Designing a minibinder against ribosomal protein bL9

The target is the large ribosomal subunit protein bL9 from Bacillota.

Target sequence: MKVILQQEVKKLGKKGDIIEVSEGYARNYLLVQKLAIPATAINVNTASQKKASEERKAQQAIDEANLLAAQMSKVEVTIPVKIGEGGKLFGSVTSKDIAEALVSQHKVDLDKRKIDLKDGIKGIGTHTVSIKLHPEISAKIQVHIVPKQ

Starting binder sequence: SEEEEEEEEEEEEAADGGDEAFQRLRRIYRRYMRRLRRRNTRRIAYKIYRSFRRRLRKAVSERKKQVVFRVFRKFMRQALRAYEEEEAEEEEEQ

This is the structural model for those sequences.
Amino acid sequence: MKVILQQEVKKLGKKGDIIEVSEGYARNYLLVQKLAIPATAINVNTASQKKASEERKAQQAIDEANLLAAQMSKVEVTIPVKIGEGGKLFGSVTSKDIAEALVSQHKVDLDKRKIDLKDGIKGIGTHTVSIKLHPEISAKIQVHIVPKQ
Amino acid sequence: SEEEEEEEEEEEEAADGGDEAFQRLRRIYRRYMRRLRRRNTRRIAYKIYRSFRRRLRKAVSERKKQVVFRVFRKFMRQALRAYEEEEAEEEEEQ
């Protein structure tokens, strides 16, 4: 008996997989526990359409993130800061400061949590900062920390 | 030279003007530009628009063109939202 898994089942497959199992196992366990549905022509067609739609959306998100990353690589921000001795800042330049500069200088409204900056920037100069746009796609922008006059 | 760059971009825009995809990009741009009132914001939006015209020219398939439209809309929405937040903050400070 063919069934479509409704969730991941260990040693059988993942959500959406069509597998062959014994009628007793399907009828007494998988169908009763709602872990699977019968692989009727209608159910198979519906599951295939949903899977294809999800794959198209995932690929579109990747393509959009890649284009967004390419566009963001042209973005540079300049942050004037007060300096202490040896060209060190009072404190540091944080993700919040970078997000605010992106809004003011480029009108890019970016969630500061997407800015990959574990510790603030503590020195004058040009720093490359990563922005997470997708789990496997990041943009790199240049942040110019300059002395305030 | 800045005049040569502007002239090249004007020629490119004119050459693209008959293409339906480029007309669609221009309509999206104009819709957002009606809401953006500040010169600096409008200048930034125009630079984004020109960049995406070049990307659209390189998009060889209809699917890639749709990606260009969707990402362009994201940039224009972000610009509009940032602009509107700045206006609201200035009104509160009065």

All structures here are computed, and each effect comes from comparing predicted interfaces rather than from a measurement.

Trial 1. R55→F, in helix 3 of the binder, is computed to be unfavorable. In the starting design, which is the first baseline, R55 lies against target L67 and A70 and hydrogen-bonds to Q71 and the backbone of A70. It also sits near the target's K74, a like charge. Phenylalanine removes that potential repulsion, but it cannot make the hydrogen bonds, and the variant has no reliable placement on the target. The polar contacts probably matter more than the nearby charge. The baseline keeps R55.

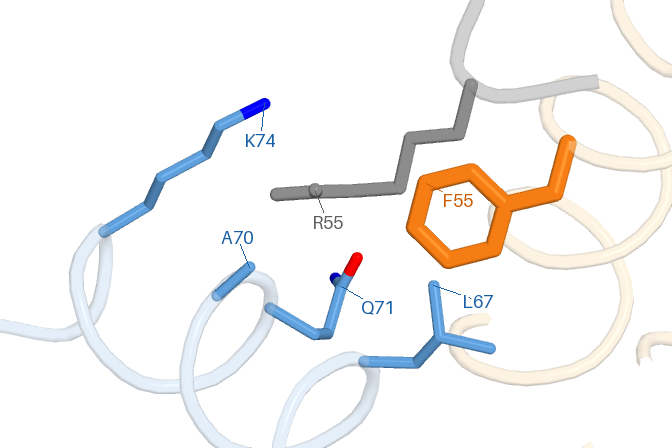
The R55→F site beside target L67, A70, Q71 and K74, with the old side chain in gray, the new one in orange and the target's residues in blue. Dashes in these pictures mark polar contacts in a single prediction; the text goes by what most predictions agree on, which may be fewer bonds.

Trial 2. R70→L + F75→R, both in binder helix 4, is predicted to be damaging. In the baseline, R70 rests on target Q60 and E64, while F75 covers target L68 and Q71. The pair of edits takes a positive charge away from an acidic neighbor and puts another against a leucine. Either could be a poor match, but the variant cannot be docked with confidence and the edits come together, so the cost cannot be divided between them. Neither is kept.

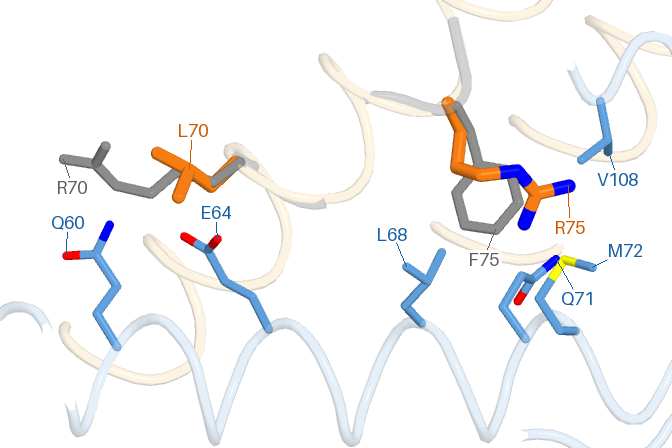
R70→L + F75→R, with the variant laid onto the earlier design's pose, near target Q60, E64, L68, Q71, M72 and V108.

Trial 3. V68→I, in binder helix 4, is predicted to be strongly advantageous. The valine packs against target L67, whereas the isoleucine only grazes it, and binder R55 also loses its packing on target A70. These contacts do not explain the gain. Isoleucine keeps the branched, nonpolar character of valine and adds a carbon, so it may adjust how the binder's helices sit together, though that is conjecture. The I68 design becomes the baseline.

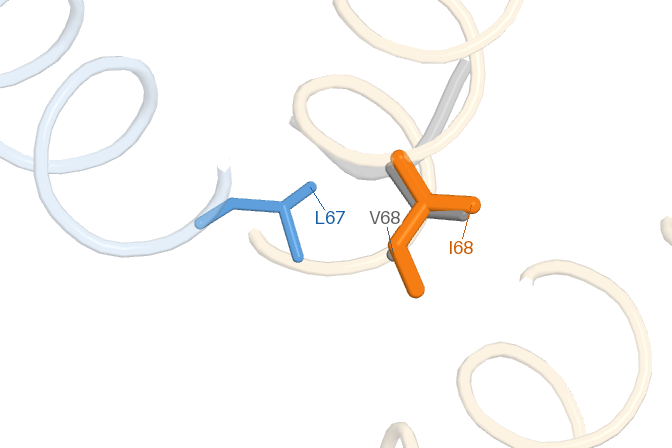
The V68→I site next to target L67.

Trial 4. For N40→E, in binder helix 3, the computed effect is favorable. The asparagine just brushes target S104 and K107, and the glutamate has no persistent contact with the target. The new interaction appears elsewhere, as a salt bridge between the binder's K74 in helix 4 and target E64. An acid in the general vicinity of target K107 is electrostatically reasonable, but no direct pairing is seen, so any benefit is probably indirect. E40 joins I68 in the baseline.

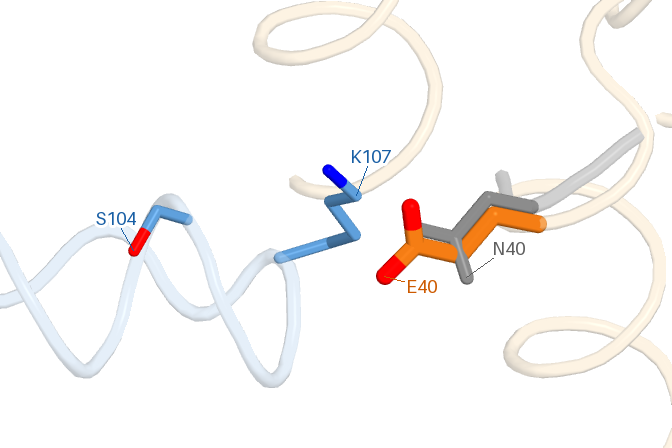
N40→E shown with target S104 and K107.

Trial 5. Q78→K, in binder helix 4, is computed to be highly unfavorable. The baseline glutamine packs against target D109, in a loop, and hydrogen-bonds to its backbone. Lysine might look like a natural partner for an aspartate, yet the model finds no convincing pose for this variant. A backbone hydrogen bond needs the right group at the right distance and angle, and the longer lysine probably cannot reproduce what the amide provides. Q78 stays.

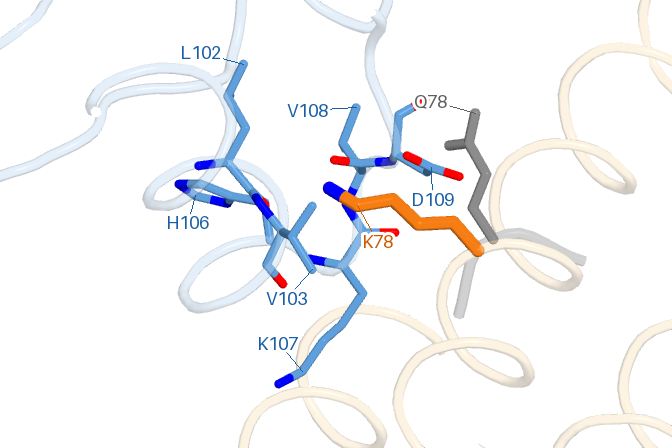
Q78→K, with the variant laid onto the earlier design's pose, beside target L102, V103 and H106 through D109.

Trial 6. R55→F, now on the baseline carrying E40 and I68, is predicted to be severely damaging. By this point the binder's arginine has lost its contacts with target A70, but it still lies on L67 and hydrogen-bonds to Q71. With phenylalanine, the complex again has no dependable arrangement. This points more specifically to the bond with target Q71 as something worth preserving, and the edit is dropped.

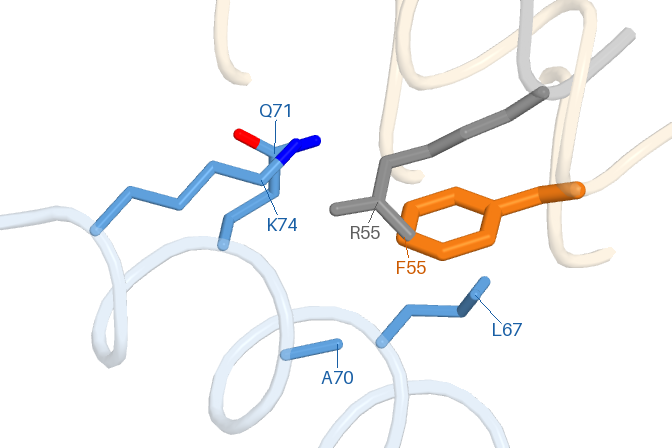
R55→F with target L67, A70, Q71 and K74 around it.

Trial 7. K74→D, in binder helix 4, comes out as strongly unfavorable in the computation. The binder's lysine forms a salt bridge with target E64. Aspartate breaks that pair and puts a short, negatively charged side chain near the glutamate, and the variant's position on the target becomes uncertain. Repulsion is a likely contributor, although a charge reversal cannot tell us whether the lysine itself is needed. The baseline is unchanged.

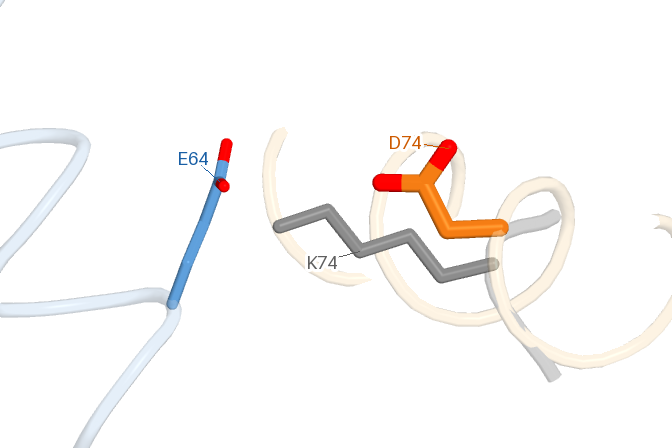
K74→D near target E64, with the variant laid onto the earlier design's pose.

Trial 8. V71→M, in binder helix 4, is predicted to do substantial damage. The valine nestles against target E64, L67 and L68, on neighboring turns of one helix. Methionine is also nonpolar, but it is longer and more flexible, and no trustworthy pose emerges with it. The likely reading is that the helices approach closely here and leave room for only a compact side chain. V71 is retained.

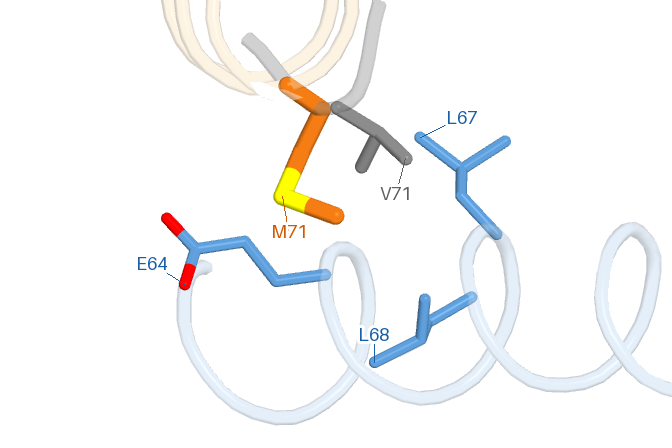
The V71→M site against target E64, L67 and L68.

Trial 9. I44→L, in binder helix 3, is computed to be very unfavorable. Leucine packs on target H106 and K107, just as isoleucine does, so the local contacts alone do not account for the result. The losses lie elsewhere: binder T41 comes off target K107, and the salt bridges from binder R63 to target D63 and from binder K74 to target E64 both disappear. Moving the side chain's branch point may alter how the binder is seated, with consequences across the interface. The baseline keeps isoleucine.

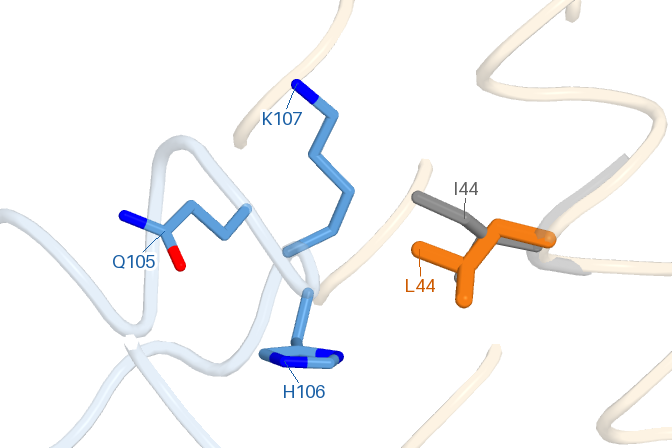
I44→L beside target Q105, H106 and K107.

Trial 10. R70→E + V71→I, at adjacent positions in binder helix 4, is predicted to be heavily damaging. In this baseline R70 packs on target Q60 and E64 and forms a salt bridge with E64, while V71 contacts target E64, L67 and L68. The variant yields no confident model of the complex. Glutamate would face a like charge, and isoleucine adds bulk where methionine has already fared poorly. Both explanations are plausible, but this trial separates neither, and both edits are discarded.

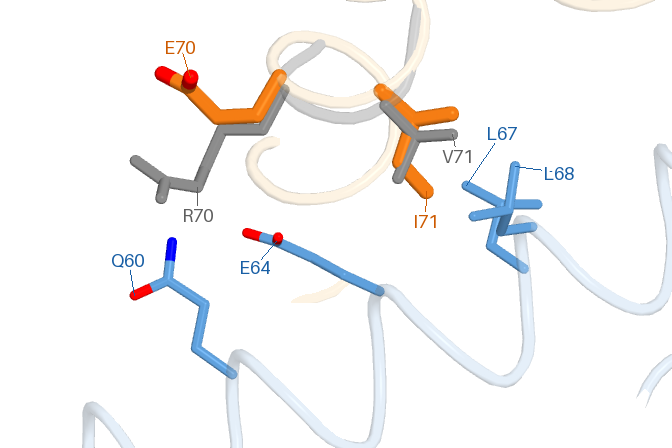
R70→E + V71→I, with the variant laid onto the earlier design's pose, facing target Q60, E64, L67 and L68.

Trial 11. Y46→R + K74→W is predicted to be advantageous. Binder position 46, in helix 3, has no lasting target contact as either tyrosine or arginine. At binder position 74, the salt bridge to target E64 gives way to tryptophan packing on target L68, V108 and L110, and the neighboring binder F75 gains a contact with V108. A broad aromatic ring suits this nonpolar patch, where the target's helix and loop come together. That packing is a plausible source of the gain, but R46 could contribute through the binder's own structure, and neither edit is tested alone. The lysine's salt bridge is evidently dispensable in this combination. Both edits enter the baseline.

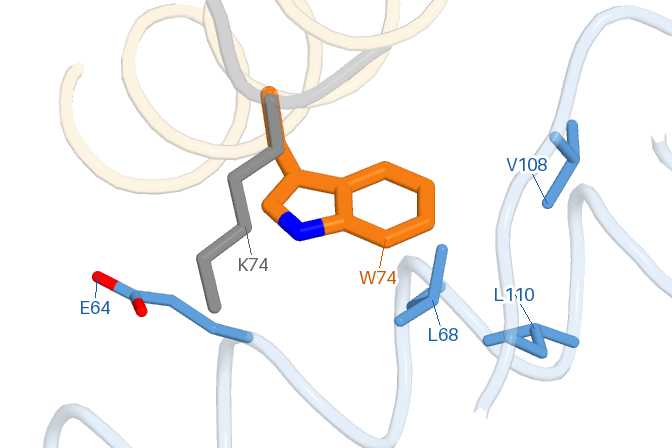
The K74→W edit among target E64, L68, V108 and L110.

Trial 12. With Q78→M, the computed result is sharply unfavorable. The binder's glutamine hydrogen-bonds to the backbone of target D109, while methionine makes no consistent target contact. Other packing goes too: binder W74 loses target L110, F75 loses target V108, and R70 loses target Q60. Taken with the lysine result, this suggests that the glutamine's amide holds helix 4 against the target loop and so supports the aromatic contacts nearby. Q78 remains in place.

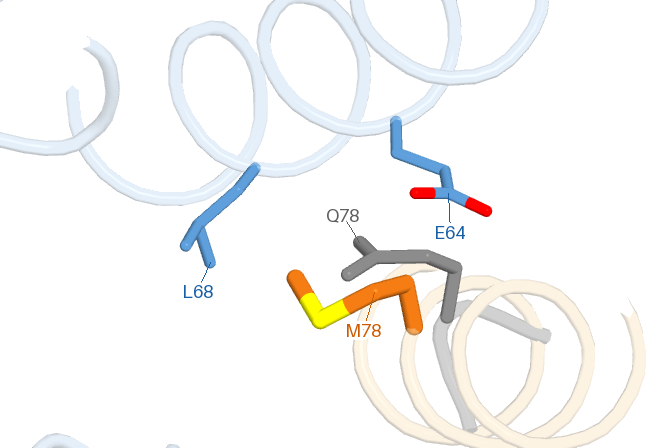
Q78→M, with the old binder laid onto the new pose and target E64 and L68 drawn.

Trial 13. R38→K + V67→A is predicted to be very damaging. R38 sits in a binder loop with no regular target contact, whereas V67, in binder helix 4, packs on target D63, E64 and L67. The variant has no well-defined docking position. Trimming valine to alanine would remove packing against the target helix, which makes it the more obvious suspect, but an effect of the loop edit cannot be excluded. Neither is carried forward.

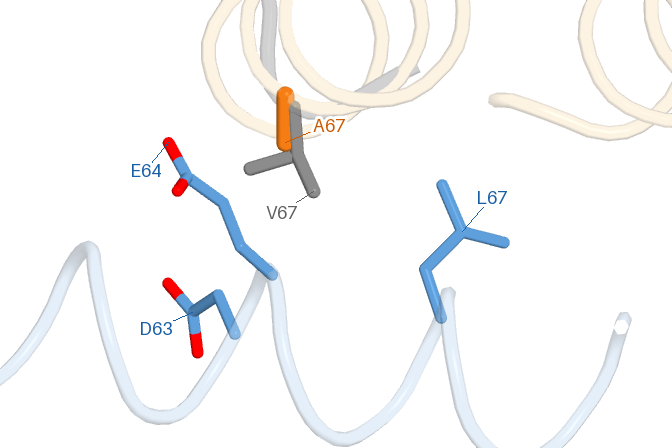
V67→A, with the variant laid onto the earlier design's pose, opposite target D63, E64 and L67.

Trial 14. R55→F, on the baseline that now includes R46 and W74, is computed to be strongly unfavorable. This time there is a pose to inspect. The phenylalanine packs on target L67, A70 and Q71, but the arginine's hydrogen bond to Q71 is gone and the binder shifts. In helix 4, binder V67 loses target L67, R70 loses target Q60, and V71 loses target L68. The ring seems to find its local packing at the expense of the wider fit, and the baseline stands.

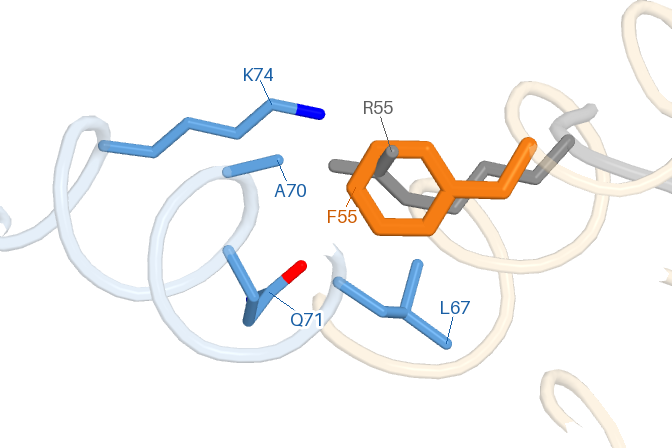
R55→F alongside target L67, A70, Q71 and K74.

Trial 15. R55→A is predicted to carry a large unfavorable effect. Alanine keeps no steady contact with the target, giving up both the packing on L67 and the hydrogen bond to Q71. Since a small side chain fares badly as well as an aromatic one, the bulk of phenylalanine is unlikely to be the whole problem. Both replacements lack arginine's long reach and hydrogen-bonding tip, which appear to outweigh its proximity to target K74. The binder keeps R55.

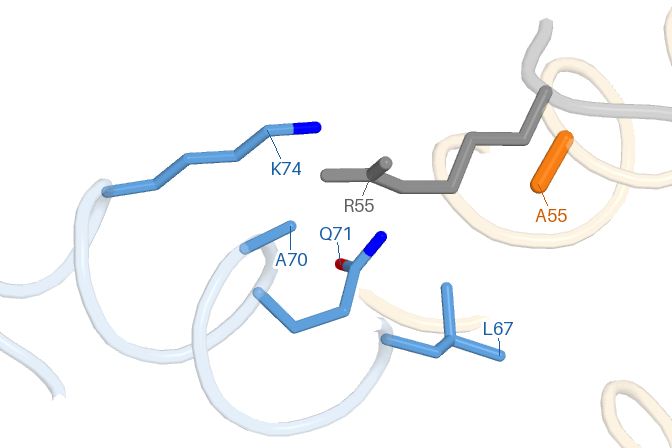
R55→A with target L67, A70, Q71 and K74.

The best design overall is the one from trial 11. It carries N40→E + Y46→R + V68→I + K74→W, has a confidently predicted interface, and is computed to be far more favorable than the starting design.

Final binder sequence: SEEEEEEEEEEEEAADGGDEAFQRLRRIYRRYMRRLRRRETRRIARKIYRSFRRRLRKAVSERKKQVIFRVFRWFMRQALRAYEEEEAEEEEEQ

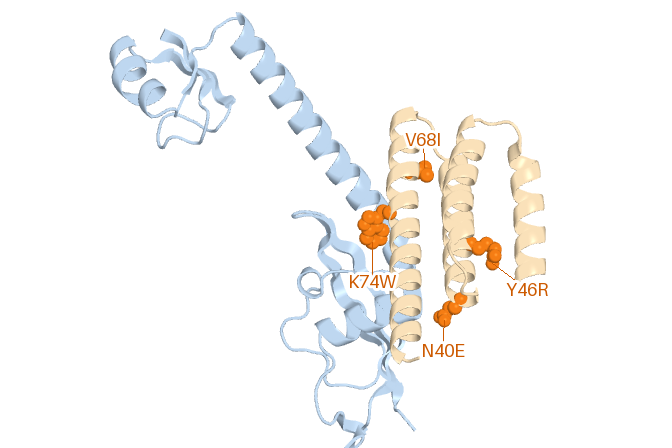
The whole final complex, with the target in pale blue, the binder in pale orange and the side chains that differ from the start as orange spheres.

The predictions favor a binder that lays helices 3 and 4 across the target helix from Q60 to K74 and the neighboring stretch from H106 to L110. At the center, they favor compact nonpolar side chains, binder V67 and V71, against the target helix around E64 and L67. Beside these, the aromatic W74 and F75 cover the patch formed by target L68, M72, V108 and L110. Isoleucine is preferred over leucine at binder position 44, against target H106 and K107, and over valine at position 68, although its direct contacts do not show why. E40 and R46 come with improved designs without steadily touching the target. Of these preferences, those at binder positions 46, 67, 74 and 75 rest on paired edits.

Around that core, the predictions favor keeping the hydrogen bonds from binder R55 to target Q71 and from binder Q78 to the backbone of target D109. The final model also pairs binder R63 and R70 with target D63 and E64, binder E86 with target K107, and binder S51 with target Q71 and K74, though of these binder residues only R70 is edited, and never alone. The changes to avoid, by these predictions, are an acid facing target E64, extra bulk at binder position 71, and trading either the R55 or the Q78 hydrogen bond for a side chain that merely looks suitable in charge or hydrophobicity.